Interviewer: The target is a DUF2577 family protein from Clostridium, possibly just one domain of it, and the binder is a helical minibinder of 93 residues.

Target sequence: MNIGNPYSFLVSTIRNQGSINSSEGVQLGKVISASPLTVSIGDLQLTQNNLLLADYLKEGYQRTIALNGTENSYNFRGDIAVNDTLALMKINSSTFLILCKVVLP

Starting binder: NLTIPQLIQLMINAAEQFAEDAEEEIEEAEEEDEDSPYVKELKQLLESLQQLLEELKRKAKEKNPNYGEIFELIGDIQFIQGMIREVLEKINQ

The two are predicted to dock like this:
Amino acid sequence: MNIGNPYSFLVSTIRNQGSINSSEGVQLGKVISASPLTVSIGDLQLTQNNLLLADYLKEGYQRTIALNGTENSYNFRGDIAVNDTLALMKINSSTFLILCKVVLP
Amino acid sequence: NLTIPQLIQLMINAAEQFAEDAEEEIEEAEEEDEDSPYVKELKQLLESLQQLLEELKRKAKEKNPNYGEIFELIGDIQFIQGMIREVLEKINQ
């Protein structure tokens, strides 16, 4: 059993289904609305019916970081704001997987 | 378009540039007020950021990378970057 990281399993499963290969690549999208989450890629507007979420992007998912012995919690999805850039991967003709927030230098 | 490994390397490079820029900002702030509690906080946050960045680089080089762990770690790094930006804004007020 290799279920220790749901996101890694999800990405591997999607690739093995033949819907995506390594040559299709990652596309960048802009957050139009954070609640409800709406993302644009060029002229294409994606809503929750077009978006597939990694487990850490689900509402309520929290990470804990120890900083100088003090734990701090955050929610990755709660940090996504309008005008943020996201990395997305097309799964099929109508669905994109959100991978992460991108900050470019 | 990027591959997933190329995206991860882009995120690593961006975090490295952020850390270099933060070091410079901390040095400037320390010259103006050596005893600032904000400078102490920034140094601690930057140390945490650099530790996570080294862990990210290590995970990215594994033969069978765990991309879920990698993207969660990228999120952790971005959270600390946000904290650093907030403290820097307070210094510049």

What is the site like?

Designer: It is mostly strands and loops, mixing nonpolar side chains such as the target's Val26, Ile65 and Leu99 with charged ones such as Arg63. All structures and binding changes here are computational predictions, unconfirmed by measurement. Each variant is built on the best design so far, the reference, and compared with it. Substitutions are always in the binder.

Interviewer: I only have budget for variants that improve binding. Does Ala14→Leu + Phe71→His + Phe79→Ile + Ile80→Val qualify?

Designer: It doesn't; predicted binding drops sharply, with no reliable placement on the target. In the reference, helix 3 sets Phe71 against the target's Tyr56, Leu99 and Cys100, Phe79 against Ile65, Asn72 and Tyr74, and Ile80 against Ile65 and Leu67. Shrinking them may strip away nonpolar contact, though no single substitution can be blamed.

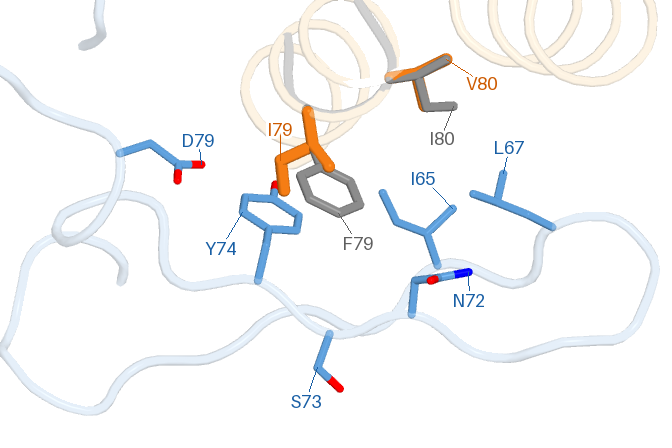
Phe79→Ile and Ile80→Val overlaid on the reference pose near target Ile65, Leu67 and Tyr74, with old side chains gray, new ones orange and target residues blue. Throughout, dashed lines are the polar contacts of just the one model drawn; the description keeps to bonds found in a majority of the models.

Interviewer: Does binding rise after Asn1→Asp + Gly75→Asn + Phe79→His + Met83→Glu?

Designer: No, it is predicted to fall steeply, and the complex becomes uncertain. The binder's Gly75 had a backbone hydrogen bond with target Tyr74, and Met83 lay against target Leu67. Crowding the glycine position or putting polar groups on this greasy face could each be costly.

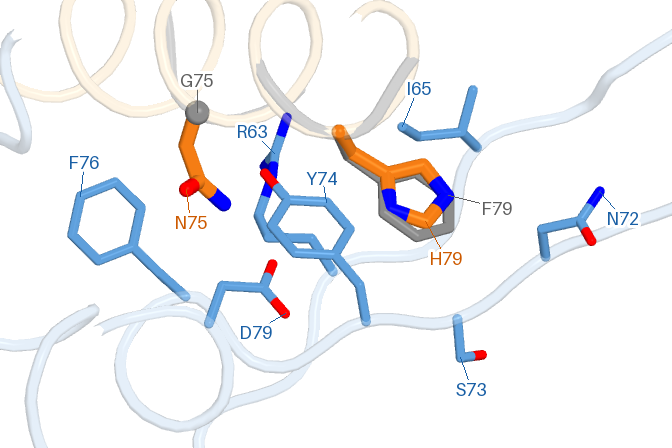
Phe79→His and Gly75→Asn overlaid on the reference pose near target Ile65, Asn72 and Tyr74.

Interviewer: Tag Asp76→Met as better, worse or a tie.

Designer: Worse, by a wide predicted margin. The aspartate, in helix 3, forms a salt bridge with target Arg63 and hydrogen bonds with Tyr74. Methionine touches the target's Arg63, Ile65 and Phe76 but cannot pair with a charge. The binder moves, and its Ile4 and Gln44 lose their partners.

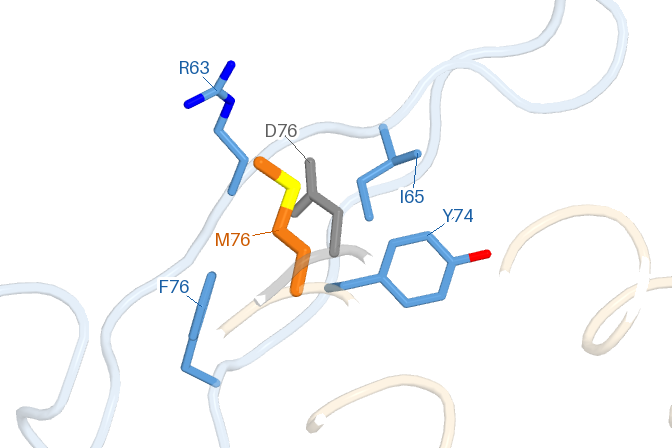
Asp76→Met beside target Arg63, Ile65, Tyr74 and Phe76.

Interviewer: What verdict would you give Gln44→Tyr + Phe71→Lys + Asp76→Glu + Met83→Thr?

Designer: Very unfavourable; modelled binding plunges and no dependable arrangement emerges. Gln44, in helix 2, had hydrogen-bonded to target Asn68. Lysine brings charge to Phe71's nonpolar patch, while glutamate keeps Asp76's charge but extends its reach. Their effects can't be separated.

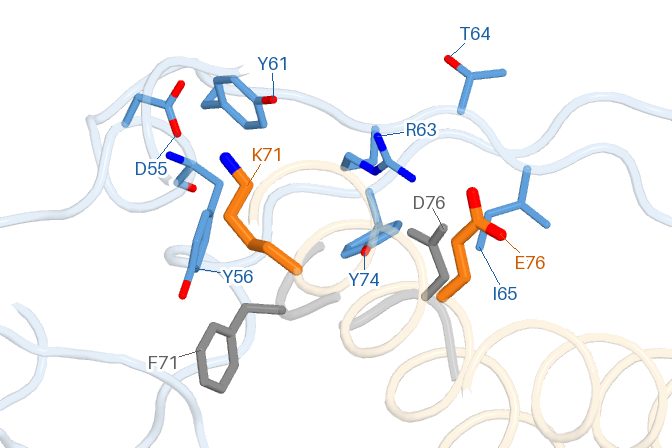
Phe71→Lys and Asp76→Glu overlaid on the reference pose near target Tyr56, Arg63 and Tyr74.

Interviewer: Does Leu7→Phe + Ala14→Asp + Ser48→Gly + Gly68→Ser make a weaker binder?

Designer: Yes, much weaker in the prediction, with no trustworthy bound structure. In helix 1, Leu7 rested on the target's Val26 and Ala87, and Ala14 on Pro105. A ring may be too bulky for the first spot and a charge unwelcome at the second. Glycine could also loosen helix 2.

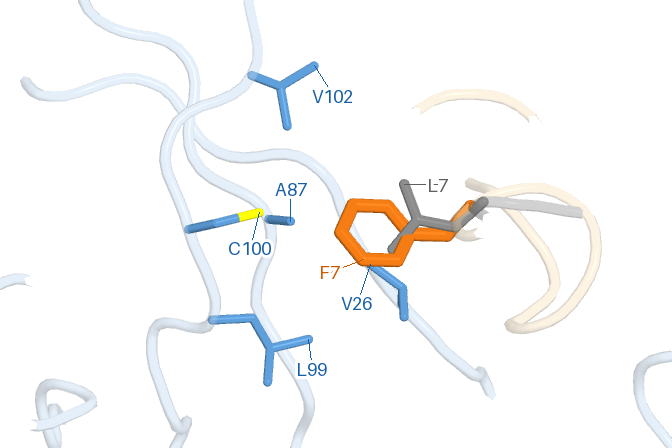
Leu7→Phe near target Val26, Ala87 and Cys100.

Interviewer: How does Leu2→Asn compare with the reference in affinity?

Designer: It is predicted to fall far short. This residue in the opening loop keeps its backbone hydrogen bond to target Val26, yet the binder repositions and its Phe79 leaves target Asn72. Perhaps a nonpolar side chain helps seat the loop, but the contacts don't explain so large a loss.

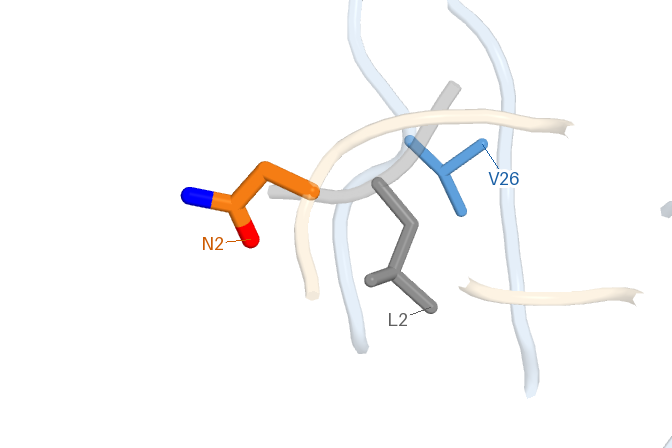
Leu2→Asn beside target Val26.

Interviewer: Does Asp76→Trp earn a place in my budget?

Designer: It doesn't; expected binding goes down heavily. Tryptophan spreads over the target's Tyr61, Arg63, Ile65, Tyr74 and Phe76, but the salt bridge and hydrogen bonds vanish, and the displaced binder's Met83 leaves target Leu67. As with methionine, added surface apparently can't replace a small, well-paired acid.

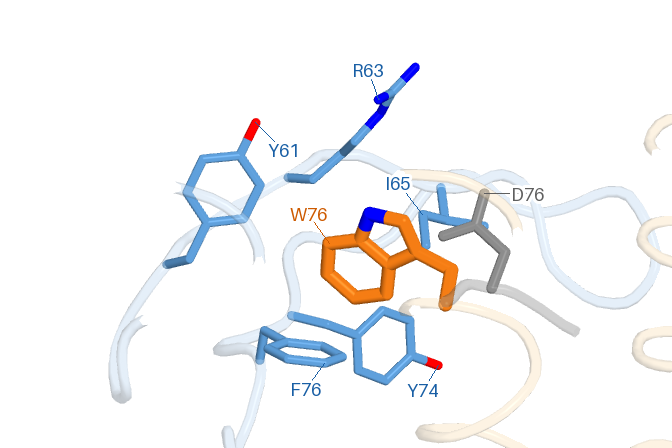
Asp76→Trp among target Tyr61, Arg63, Ile65, Tyr74 and Phe76.

Interviewer: Determine whether binding rises after Asn1→Ser + Leu2→Met + Ile4→Leu + Ile80→Val.

Designer: Yes, it rises in the prediction, and this becomes the reference. Met2 keeps the backbone bond and adds side-chain contact with the target's Val26 and Leu28. Leu4 retains target Met89 and also reaches Ser19 and Val26. Ser1 stays marginal, while Val80 holds target Leu67 but gives up Ile65. Fuller nonpolar coverage around Val26 is a plausible cause, though no substitution is isolated.

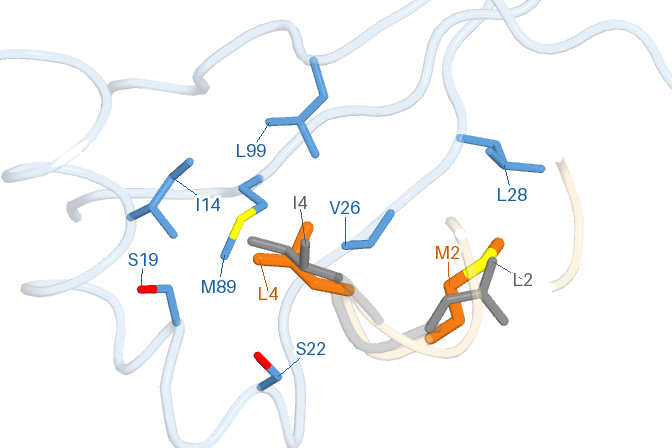
Ile4→Leu and Leu2→Met near target Ser19, Val26, Leu28 and Met89.

Interviewer: Is Gln17→Glu better, worse or a tie?

Designer: A predicted tie, so the reference stays. This helix 1 position goes from grazing target Pro105 to resting on it. The new charge finds no salt bridge, and the interface's edge seems indifferent to it.

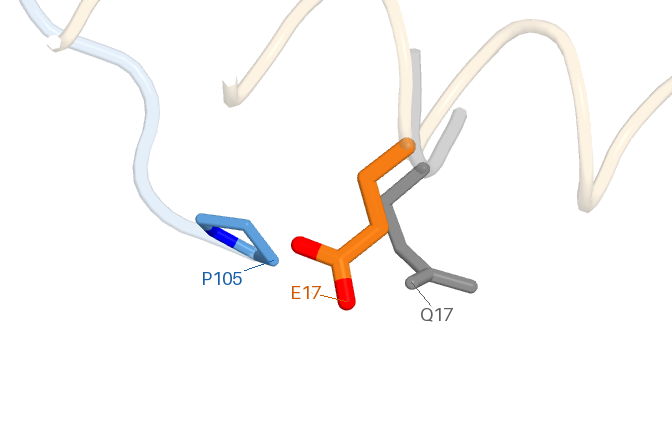
Gln17→Glu beside target Pro105.

Interviewer: Your verdict on Leu10→Val + Asp76→Ala + Phe79→Tyr + Arg85→Asn?

Designer: Strongly unfavourable; computed binding goes down. Val10 no longer reaches target Leu104, and Asn85 loses a faint contact with Val103. Ala76 forfeits the salt bridge, and as the binder resettles, Tyr79 leaves target Ile65 and Asn72 for Asn75 and Arg77. This fits the aspartate mattering, without singling it out.

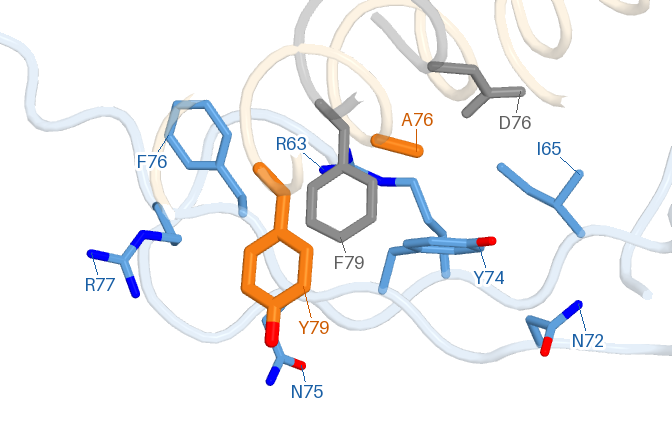
Phe79→Tyr and Asp76→Ala near target Arg63, Ile65, Tyr74 and Arg77.

Interviewer: Is the binder weaker with Ala14→Glu + Gln44→Asn + Glu72→Asp + Gln78→Asn?

Designer: Yes, it is predicted to be far weaker, and its position is unresolved. Gln44 had bonded to target Asn68, Glu72 to Tyr61 and Arg63, and Gln78 to the backbone of Lys101. Each replacement keeps the chemistry but is a carbon shorter, so may miss its partner. The new charge at 14 is another suspect.

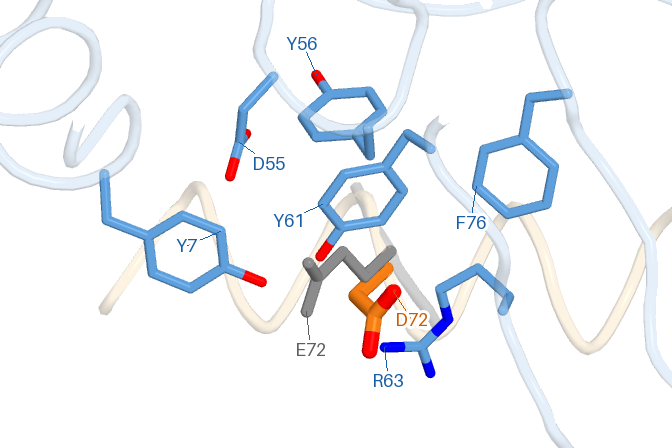
Glu72→Asp overlaid on the reference pose near target Asp55, Tyr56, Tyr61 and Arg63.

Interviewer: Where does Ser48→Tyr stand against the reference?

Designer: It falls short in predicted affinity. The helix 2 serine only brushed the target's Leu67 and Asn68, whereas tyrosine covers Ile65, Ala66 and Leu67. However, the binder's Gln44 loses its hydrogen bond and its Asp76 loses touch with target Ile65. The ring may wedge its neighbours away.

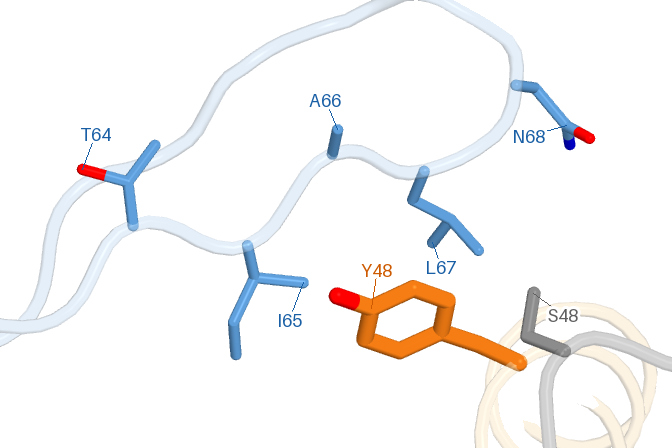
Ser48→Tyr beside target Ile65, Ala66, Leu67 and Asn68.

Interviewer: Does Phe71→Tyr qualify as an improvement?

Designer: It doesn't; predicted binding collapses, leaving no credible docking. Only a hydroxyl is added to the ring that sat against the target's Tyr56, Leu99 and Cys100. I infer a snug spot that dislikes polar groups, which would also fit the variants carrying histidine and lysine there.

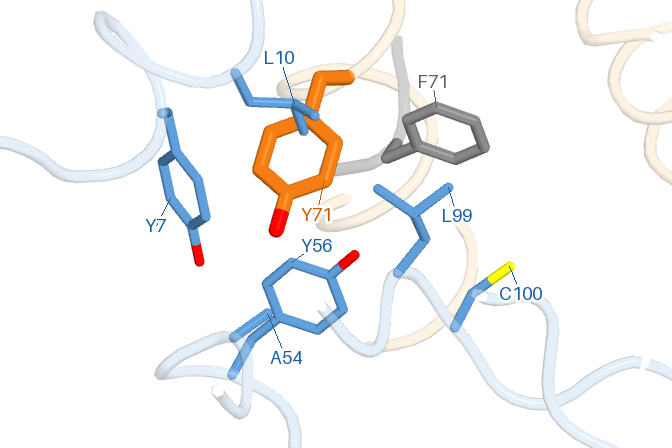
Phe71→Tyr near target Tyr56, Leu99 and Cys100.

Interviewer: Does binding rise with Glu72→Pro?

Designer: Yes, it is predicted to rise, making this the new reference. The helix 3 glutamate bonded to the target's Tyr61 and Arg63 but sat near the like-charged Asp55. Proline simply rests on Tyr56. The binder's Leu7 gains target Cys100, Leu45 gains Leu67, and Ser48 hydrogen-bonds to the Ala66 backbone, although Gln44 and Asp76 lose hydrogen bonds. Removing the repulsion may help, but the earlier tryptophan variant lost it too, so proline's compact shape may also allow better seating.

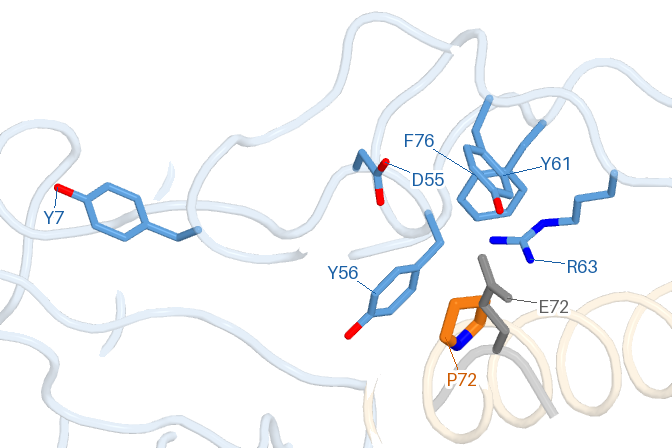
Glu72→Pro near target Asp55, Tyr56, Tyr61 and Arg63.

Interviewer: Better, worse or tie for Val80→Ala?

Designer: Worse, the prediction says. In the current reference, this helix 3 valine leans on target Ile65, while alanine makes no lasting contact. A lone methyl group is probably too short to cover that nonpolar patch.

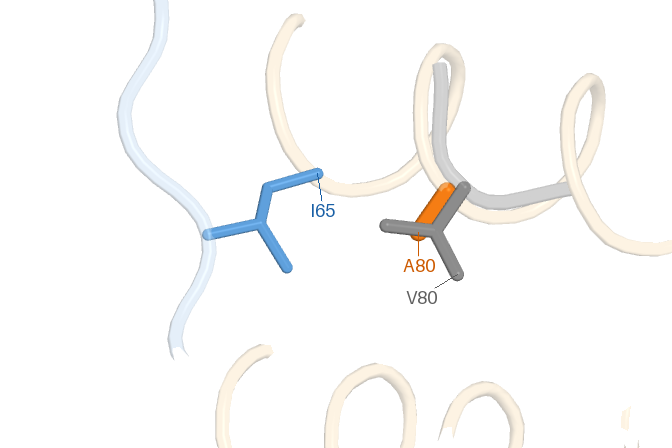
Val80→Ala beside target Ile65.

Interviewer: How do you judge Met2→Leu + Leu4→Ile + Gly68→Leu + Pro72→Glu?

Designer: Unfavourable; predicted binding goes down a long way. Leu2 keeps only its backbone bond, Ile4 loses target Met89, and Glu72 regains its polar partners along with the repulsion from Asp55. Leu68 picks up target Ile14, but the binder's Leu45 and Ser48 lose their new contacts. Undoing earlier gains may explain it, though Leu68 could contribute.

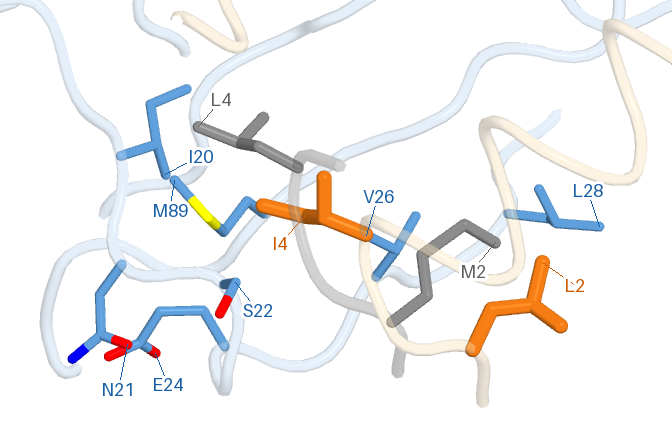
Leu4→Ile and Met2→Leu near target Val26, Leu28 and Met89.

Interviewer: Does Ser1→Pro + Gln44→Asp + Tyr67→Phe + Gln78→Leu weaken the binder?

Designer: Yes, greatly, as modelled. Pro1 remains peripheral, Asp44 hydrogen-bonds to target Asn68, and Phe67 meets target Val11. Leu78 touches target Lys101 but has no side-chain group to bond with its backbone. The binder shifts, and its Leu7, Leu45 and Ser48 lose what they had gained. The individual costs are unknown.

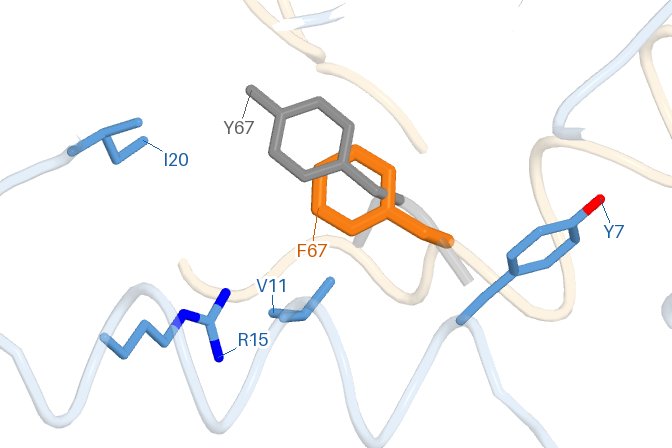
Tyr67→Phe near target Tyr7, Val11, Arg15 and Ile20.

Interviewer: Which design is best overall?

Designer: The one carrying Asn1→Ser + Leu2→Met + Ile4→Leu + Glu72→Pro + Ile80→Val. It is predicted to bind far better than the start, with a confidently modelled interface.

Final binder: SMTLPQLIQLMINAAEQFAEDAEEEIEEAEEEDEDSPYVKELKQLLESLQQLLEELKRKAKEKNPNYGEIFPLIGDIQFVQGMIREVLEKINQ

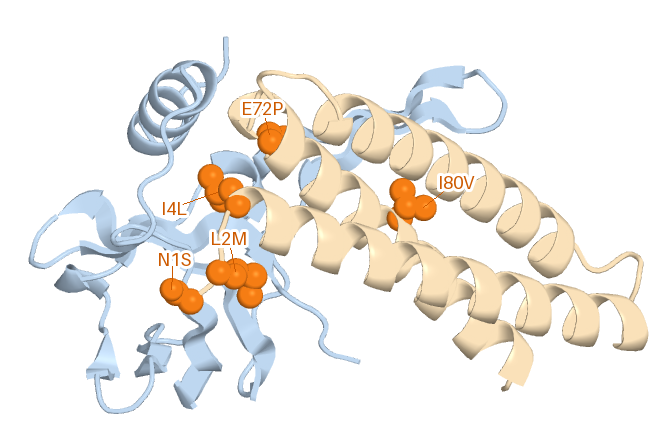
The whole final complex, with the target pale blue, the binder pale orange and side chains that differ from the start as orange spheres.

Interviewer: What does this target want from a binder?

Designer: The predictions favour flexible nonpolar side chains early in the binder: Met2, Leu4, Leu7 and Met11 cover the target's Val26, Leu28, Ala87, Met89, Cys100 and Val102. In helix 2, they favour Leu45 against target Leu67 and a small Ser48 bonding to the Ala66 backbone.

Helix 3 carries the rest. The predictions favour phenylalanine at 71, proline at 72 against target Tyr56, and aspartate at 76 paired with target Arg63. Position 80 needs more than alanine to reach target Ile65. Gln78 bonds to the target's Lys101 backbone, and Phe79 and Met83 cover Tyr74, though these binder positions change only in combinations.

The things to avoid are polar groups at 71, asparagine at 2, a bulky ring at 48, and trading the acid at 76 for nonpolar bulk. Extra contact at one position tends not to pay in these predictions when it unseats the rest of the binder.